# Antibody Fv edits against a Streptomyces ubiquitin-like domain-containing protein

Target sequence: MSGEGDGTIQISVRSEDGHEVHFRVRSTTQMQKVMRAYCERVGSSLDAVRFLFDGERVRGYQTVGVLALVSGDTIDAMVEQVGA

Starting Fv, numbered sequentially along each chain: VH: EVQLQESGPSLVKPSQTLSLTCSVTGDSIRSGEWSWIRKFPGNKLEYMGYIDYDGDTLYHPSLKSRISITRDTSKNQHYLQLSSVTTEDTATYYCANDPPKYWGEGTLVTVSA VL: DIVLTQSPATLSVTPGDSVSLSCRASQSIDDGVHWYQQKSHESPRLLIKYATTLHSGIPSRFSGSGSGTDFTLSINSVETEDFGMYFCQQVYGTIHTFGGGTKLEIK

Predicted complex (target, then binder):
């Protein structure tokens, strides 16, 4: 509902502990913008966080439109495993 | 399940506008990006452009002076118009959901005097 | 303008052979490659997404590898139904361009 009149939608990025950060984006917004902004907000490096939507990895070069995100959708932010 | 079907004339004269319709069932065209792709004689594929869920378009630079992709969400259809066609525009035209998981059957359009 | 170069243009094999098809990008594109098969009189069929992920319903004899600029589609033990055209597509840039294709044909 919100943002439809100006071509923007609101999505959120949710950490493993349930904390959410909200972003207003357009279909042409590259996900690296969202991913970098999230990492800056929570004090993590981009390499330390993996982002998932519908169980699949989000790639920085993808756009909101390619992912078919709609207002209210949530991206899961997970700590990237080190080692094996 | 998403299904896509192209329709439109199979023969177009040079200098005219090619107009095609993609009818989508099983999903709303407000979801994701919807693209047009063509296959030339000789098996070369060209990504022509897309329209996304908020109606924004992006076109291949070589076509951008001649191409228009539009939609009618009430009919769950999107449309391709390619103006000033020449015989070099003879191809099989596909609509697809982008990222392309689903393709239409394709429609051959011949540009000939 | 991301150009994908597929090689070889034609590959002639006997059923049972294992083959590799090459796709090279003009710039680094991370894992942003999809692979398609197109048989005569059919629409393209997605095989591999994002360089290595096998699409649902595609036989496991198909696999993808590579990242950056060099990508490979491998078919382990080609079956008669595998003959046809194979295309790579980059999905890294905003215009999702295709490679020129490789024809897989019976020897």
């Amino acid at each position: 509902m919100s943002g439809e009149g100006d071509g923007t939608i609101q999505i959120s990025v949710r950490s493993e502990d349930g904390h959410e950060v909200h972003f207003r984006v357009r279909s042409t917004t590259q996900m690296q913008k969202v991913m970098r902004a999230y990492c800056e907000r929570v004090g993590s490096s981009l390499d330390a966080v993996r982002f998932l939507f519908d169980g699949e990895r989000v790639r920085g070069y993808q756009t909101v439109g390619v992912l078919a995100l709609v207002s209210g959708d949530t991206i899961d932010a997970m700590v990237e495993q080190v080692g094996a | 399940e998403v299904q896509l079907q192209e329709s439109g004339p199979s023969l177009v004269k040079p200098s005219q506008t090619l107009s095609l319709t993609c009818s989508v069932t099983g999903d709303s065209i407000r979801s994701g990006e919807w693209s047009w792709i063509r296959k030339f004689p000789g098996n070369k594929l060209e990504y022509m452009g897309y329209i996304d869920y908020d109606g924004d378009t992006l076109y291949h630079p070589s076509l951008k002076s001649r191409i228009s992709i539009t939609r009618d969400t009430s009919k769950n259809q999107h449309y391709l118009q390619l103006s000033s066609v020449t015989t070099e525009d003879t191809a099989t035209y596909y609509c697809a959901n982008d990222p392309p998981k689903y393709w239409g059957e394709g429609t051959l359009v011949t540009v000939s005097a | 303008d991301i150009v994908l170069t597929q090689s070889p243009a034609t590959l002639s094999v006997t059923p049972g052979d294992s083959v590799s098809l090459s796709c090279r990008a003009s710039q680094s594109i991370d894992d942003g490659v999809h692979w398609y098969q197109q048989k005569s009189h059919e629409s393209p069929r997605l095989l591999i997404k994002y360089a290595t992920t096998l699409h649902s319903g595609i036989p496991s004899r198909f696999s993808g590898s590579g990242s950056g600029t060099d990508f490979t589609l491998s078919i382990n033990s080609v079956e008669t139904e595998d003959f046809g055209m194979y295309f790579c597509q980059q999905v890294y840039g905003t215009i999702h361009t295709f490679g020129g294709g490789t024809k897989l044909e019976i020897k």

All structures and binding effects described here were predicted by computation, and none was measured.

## CDR-L2 and CDR-H2

In the first trial, light-chain Tyr50Glu scored far below the starting design. The tyrosine had packed against target Arg59 and Tyr61 and hydrogen-bonded to Gln62, whereas the variant could not be placed reliably on the target. A negative charge near the arginine apparently could not replace the aromatic ring.

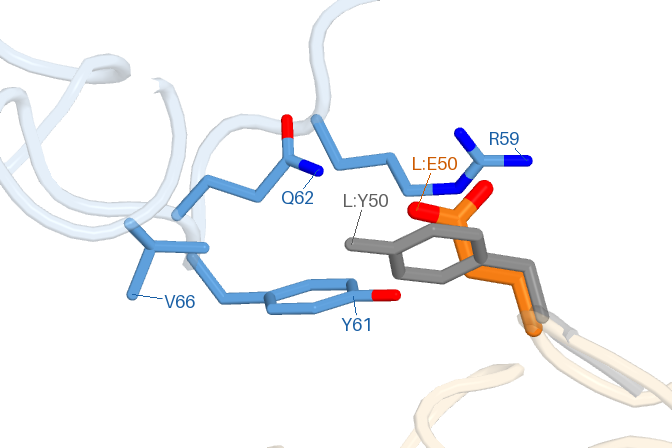
Light-chain Tyr50Glu overlaid on the earlier pose near target Arg59, Tyr61, Gln62 and Val66, with the old side chain gray, the new one orange and target residues blue. Throughout, dashed lines are the polar contacts of just the one model drawn; the text counts only contacts that most of the models share.

Heavy-chain Asp54Leu was predicted to bind better and became the working design. The aspartate had only grazed target Gly7 and Ser27, while leucine packed against Gly7. A nonpolar side chain may have covered this uncharged spot without the cost of stripping water from a carboxylate.

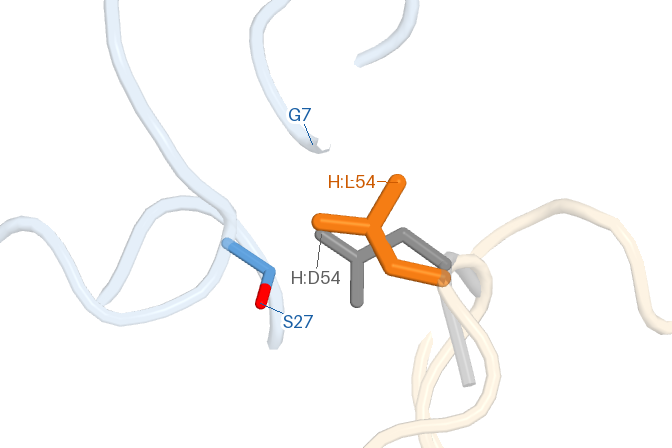
Heavy-chain Asp54Leu beside target Gly7 and Ser27.

## Heavy-chain contacts and CDR-L3

Heavy-chain Glu33Val/light-chain Ile95Leu left predicted affinity about unchanged and was not kept. Glu33, in CDR-H1, had lain against target Gly65 and Val66 in a helix and hydrogen-bonded to the Val66 backbone. Valine retained only the Gly65 contact, and heavy-chain Tyr53 lost target Ile9. Neither residue at light-chain position 95 touched the target steadily. The contacts did not explain why these losses were tolerated.

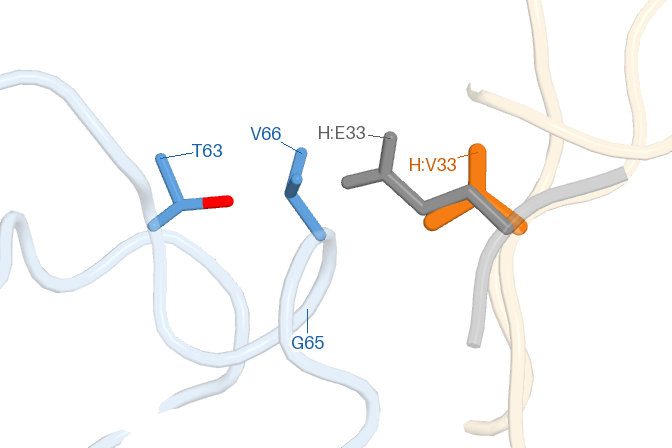
Heavy-chain Glu33Val with target Thr63, Gly65 and Val66.

With heavy-chain Tyr53Asp/light-chain Tyr92Phe, the modelled interface deteriorated sharply. Tyr53, in CDR-H2, had packed against target Ile9 and Ser27, where aspartate offered just a hydrogen bond to Ser27. Light-chain Phe92 still rested on target Tyr61, as the tyrosine had. Loss of the heavy-chain ring was the likelier cause, although neither edit was tested alone.

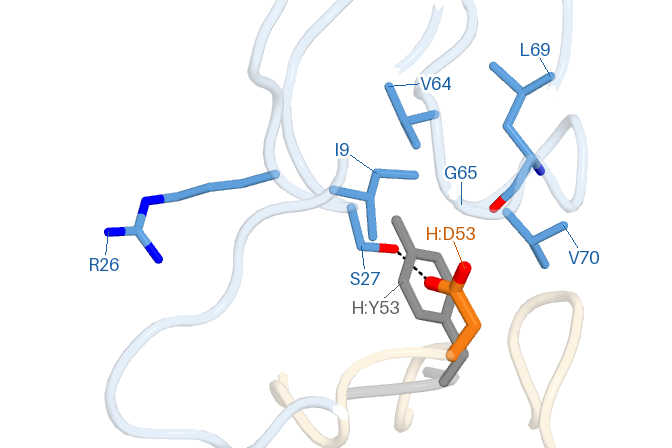
Heavy-chain Tyr53Asp among target Ile9, Arg26, Ser27, Val64, Gly65, Leu69 and Val70.

Heavy-chain Glu33Phe/light-chain Ile95Pro scored below the working design. Phenylalanine kept the packing on target Gly65 and Val66 but could not form the backbone hydrogen bond. Heavy-chain Pro99 lost target Val66, while heavy-chain Tyr53 gained target Ala68, Leu69 and Val70. Light-chain Pro95 made no steady contact but could have altered the shape of CDR-L3, so either edit may have contributed.

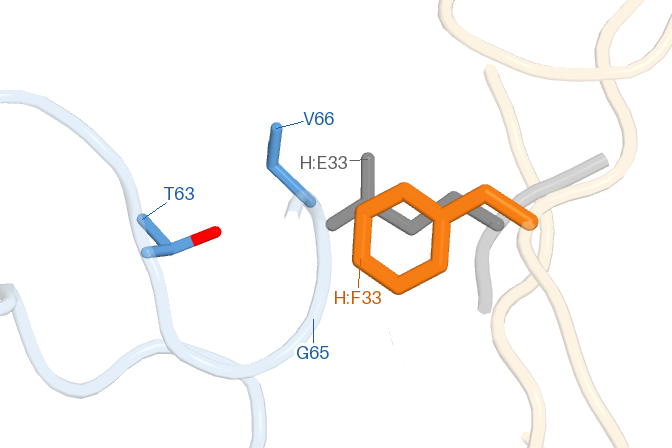
Heavy-chain Glu33Phe with target Thr63, Gly65 and Val66.

## CDR-L1, CDR-H1 and their neighbors

Predicted affinity was far lower with light-chain Gly32Met. The CDR-L1 glycine had only brushed target Tyr61, and the methionine variant had no dependable binding pose. There may have been too little room for a side chain, or the loop may have needed glycine's backbone freedom.

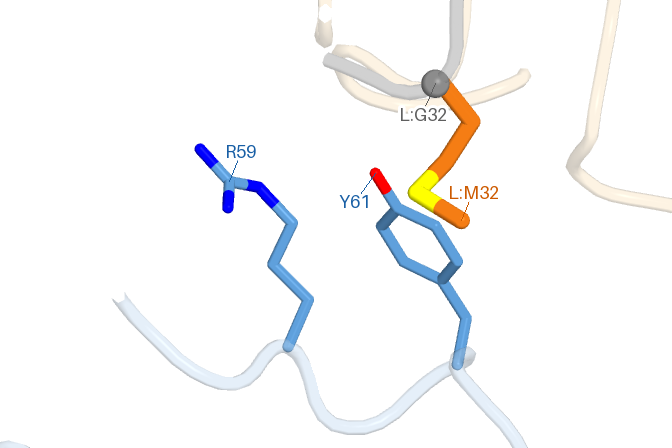
Light-chain Gly32Met overlaid on the earlier pose near target Arg59 and Tyr61.

Heavy-chain Gly32Ile was predicted to bind worse. This CDR-H1 glycine had lightly touched target Gly65 and Ala68, but isoleucine made no steady contact. Neighboring heavy-chain Glu33 lost its packing on target Val66, although heavy-chain Tyr53 gained target Ala68. The branched side chain probably shifted the loop without adding useful surface.

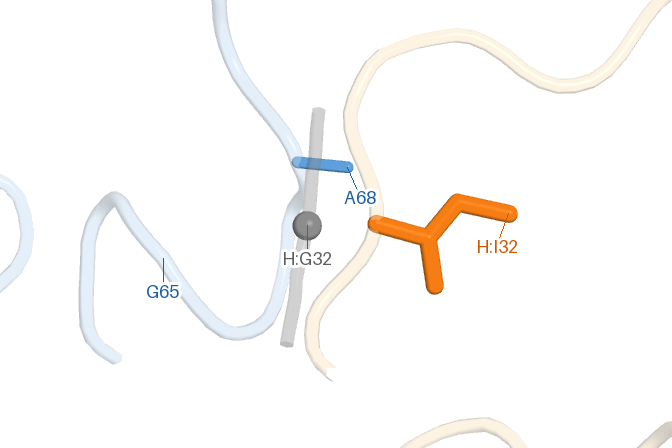
Heavy-chain Gly32Ile near target Gly65 and Ala68.

Heavy-chain Glu33Asn/light-chain Asp31Ile scored far below the working design. Light-chain Asp31 had formed salt bridges with target Arg57 and Arg59, packed against Arg59 and hydrogen-bonded to Tyr61. Isoleucine could supply none of the polar interactions, and asparagine shortened the heavy-chain side chain facing target Gly65 and Val66. The variant's pose was unresolved. Losing the charge pairing was a plausible cause, but this trial did not isolate it.

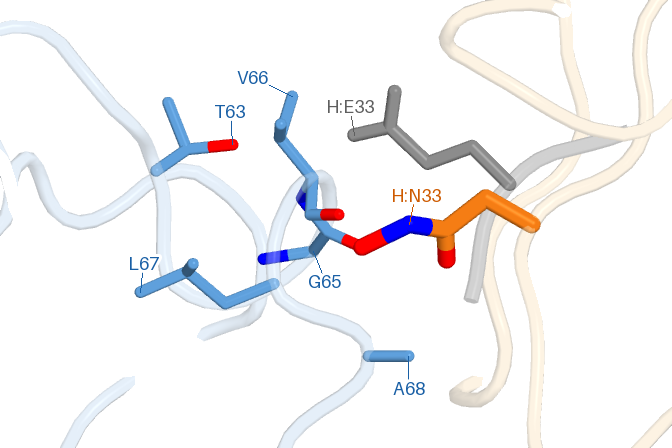
Heavy-chain Glu33Asn with target Thr63, Gly65, Val66, Leu67 and Ala68.

Light-chain Tyr92Ile was predicted to bind much worse. The CDR-L3 tyrosine had packed against target Tyr61, and no credible pose emerged with isoleucine. Since phenylalanine had preserved that contact, a flat ring seemed to matter more to this packing than hydrophobicity alone.

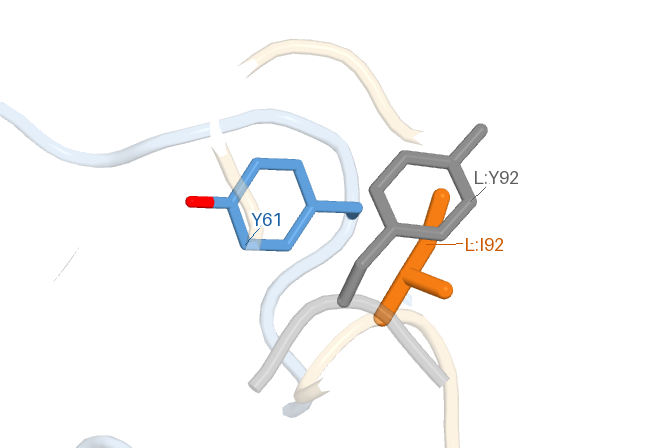
Light-chain Tyr92Ile beside target Tyr61.

The modelled interface also deteriorated greatly with light-chain Gly32Pro. As with methionine, the glycine's light touch on target Tyr61 gave way to an uncertain pose. Both replacements added bulk and reduced backbone freedom, so either explanation remained possible.

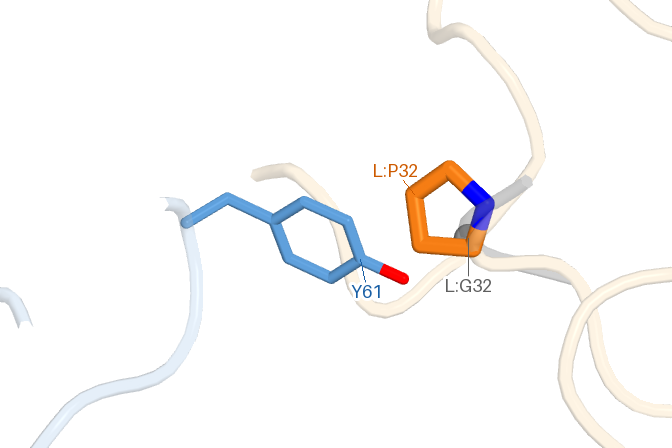
Light-chain Gly32Pro overlaid on the earlier pose near target Tyr61.

Heavy-chain Glu33Asp lowered predicted affinity. Aspartate kept the charge and the contact with target Gly65, but lost both the packing and the hydrogen bond at Val66. Heavy-chain Tyr53 moved from target Ile9 to Ala68 and Leu69, and heavy-chain Leu54 left target Gly7. Charge alone thus appeared insufficient, and glutamate's extra reach probably helped.

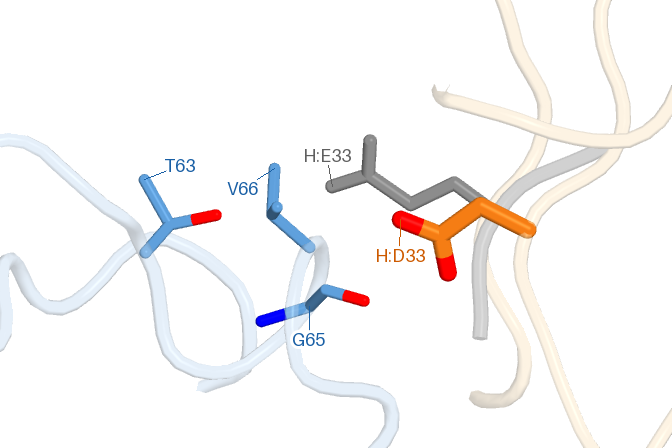
Heavy-chain Glu33Asp with target Thr63, Gly65 and Val66.

## CDR-H2, CDR-H3 and the target helix

Heavy-chain Leu58Ala/Pro100Met scored above the working design and replaced it, with Leu54 carried forward. Neither position, in CDR-H2 and CDR-H3 respectively, touched the target steadily before or after. Elsewhere in the heavy chain, Arg30 gained packing on target Ala68, and Tyr53 exchanged target Ile9 for Ala68 and Leu69. Heavy-chain Leu54 lost target Gly7, and heavy-chain Pro99 lost target Val66.

A smaller side chain and the removal of a rigid proline may have let the loops settle differently, but neither edit could be credited alone. The Tyr53 shift was unlikely to be the whole explanation, because it had also accompanied Glu33Asp.

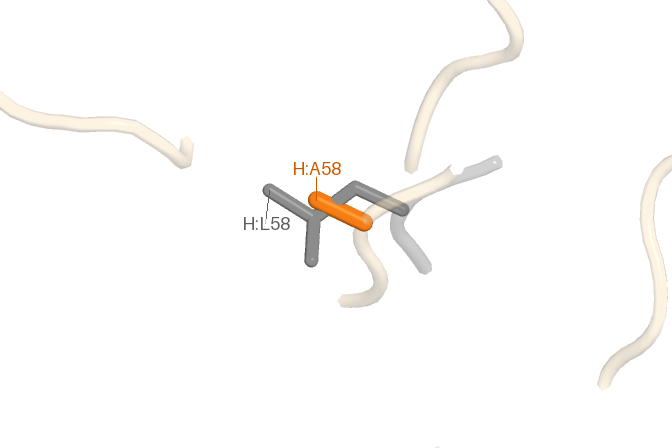
Heavy-chain Leu58Ala, with no target residue close enough to be drawn.

Heavy-chain Glu33Val/light-chain Val91Ile was predicted to bind worse than this new working design. Here Glu33 had packed against target Gly65 and Val66 without the earlier hydrogen bond, and valine only skimmed them. Light-chain Ile91 turned a marginal contact with target Tyr61 into packing. However, heavy-chain Arg30 lost its packing on target Phe53 and Ala68 and its hydrogen bond to the Ala68 backbone.

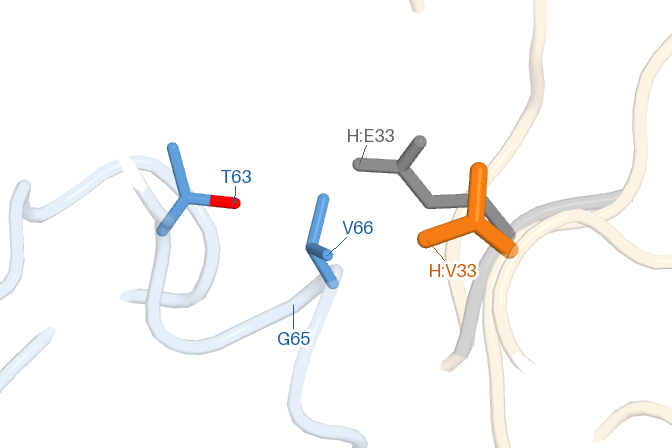
Heavy-chain Glu33Val, from the paired edit, with target Thr63, Gly65 and Val66.

On its own, heavy-chain Glu33Val also scored below the working design. Valine packed against target Val66 but not Gly65, and heavy-chain Arg30 lost the same contacts, while heavy-chain Tyr53 gained target Val70. This suggested that Glu33 helped position CDR-H1. Valine's earlier neutral result had come with a different partner edit, before Arg30 engaged target Ala68.

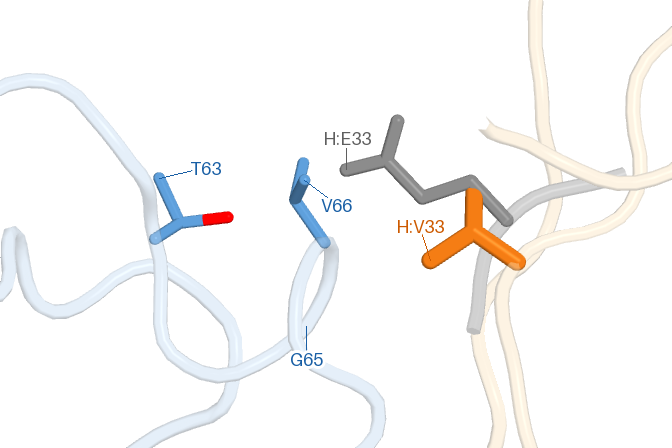
Heavy-chain Glu33Val alone, with target Thr63, Gly65 and Val66.

## CDR-H2, light-chain framework and CDR-L3

Heavy-chain Asp52Ser/light-chain Lys49Leu scored about level with the working design and was not adopted. Serine preserved the aspartate's hydrogen bond to target Ser27, so that bond did not appear to need a charge. Leucine gave up the framework lysine's salt bridge to target Glu56 and made no steady contact. Heavy-chain Leu54 gained target Ile9, and heavy-chain Arg30 lost target Phe53. The salt bridge may have contributed little, or the changes may have offset one another.

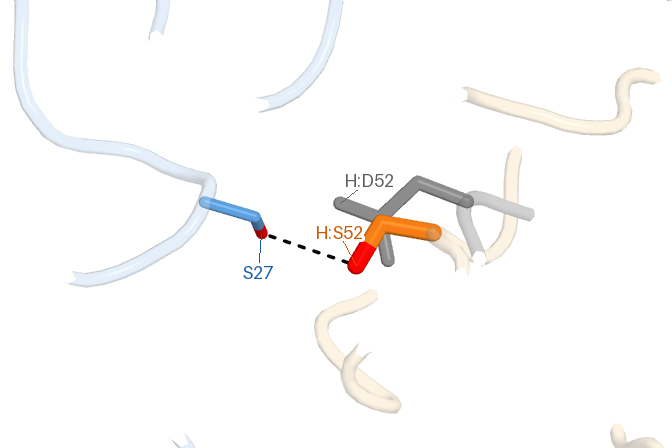
Heavy-chain Asp52Ser beside target Ser27.

Predicted affinity was lower with light-chain Thr94Ser/His96Trp. Position 94 made no steady contact with either residue, while tryptophan packed against target Val66, which histidine had scarcely reached. The added contact did not explain the decline, though the larger ring or the serine may have disturbed CDR-L3.

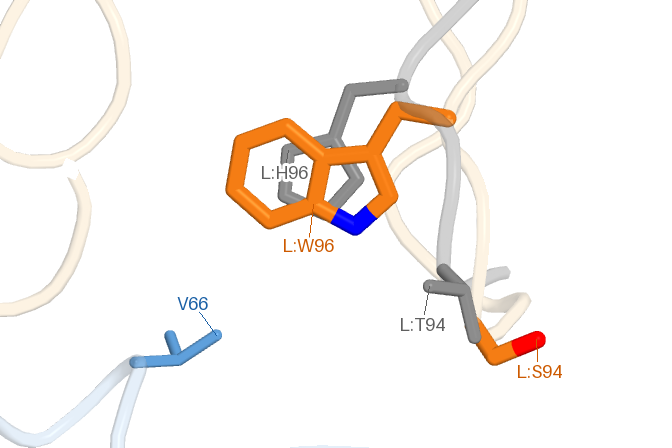
Light-chain Thr94Ser/His96Trp with target Val66.

## The resulting design

The best design carried heavy-chain Asp54Leu/Leu58Ala/Pro100Met and an unchanged light chain. It was predicted to bind far better than the starting Fv, with moderate confidence in the modelled interface.

Its sequence was: VH: EVQLQESGPSLVKPSQTLSLTCSVTGDSIRSGEWSWIRKFPGNKLEYMGYIDYLGDTAYHPSLKSRISITRDTSKNQHYLQLSSVTTEDTATYYCANDPMKYWGEGTLVTVSA VL: DIVLTQSPATLSVTPGDSVSLSCRASQSIDDGVHWYQQKSHESPRLLIKYATTLHSGIPSRFSGSGSGTDFTLSINSVETEDFGMYFCQQVYGTIHTFGGGTKLEIK

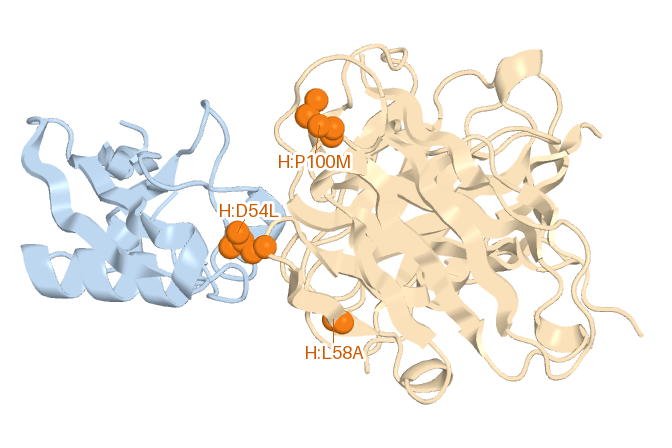
The whole complex, with the target pale blue, the binder pale orange and side chains that differ from the start as orange spheres.

## What the predictions favored

Around target Arg57, Arg59, Tyr61 and Gln62, the predictions favored aromatic rings at light-chain positions 50 and 92, glycine at 32 and, less directly, an acid at 31. Light-chain Asp30 added packing on target Tyr61, while the Lys49 bridge to target Glu56 seemed less critical.

Along the target helix and the following loop, they favored heavy-chain Gly32, the long Glu33 against target Gly65 and Val66, and an aromatic Tyr53 against target Gly65, Ala68 and Leu69. Heavy-chain Arg30, never itself edited, engaged target Phe53 and Ala68 and formed a salt bridge with Asp73. Target Ser27 was met by hydrogen-bonding side chains at heavy-chain positions 52 and 56 and by nonpolar Leu54, while heavy-chain Ala58 and Met100 appeared to help indirectly as a pair.

The predictions argued against replacing either Gly32, removing the interface rings, shortening heavy-chain Glu33, or assuming that extra packing would by itself improve a design.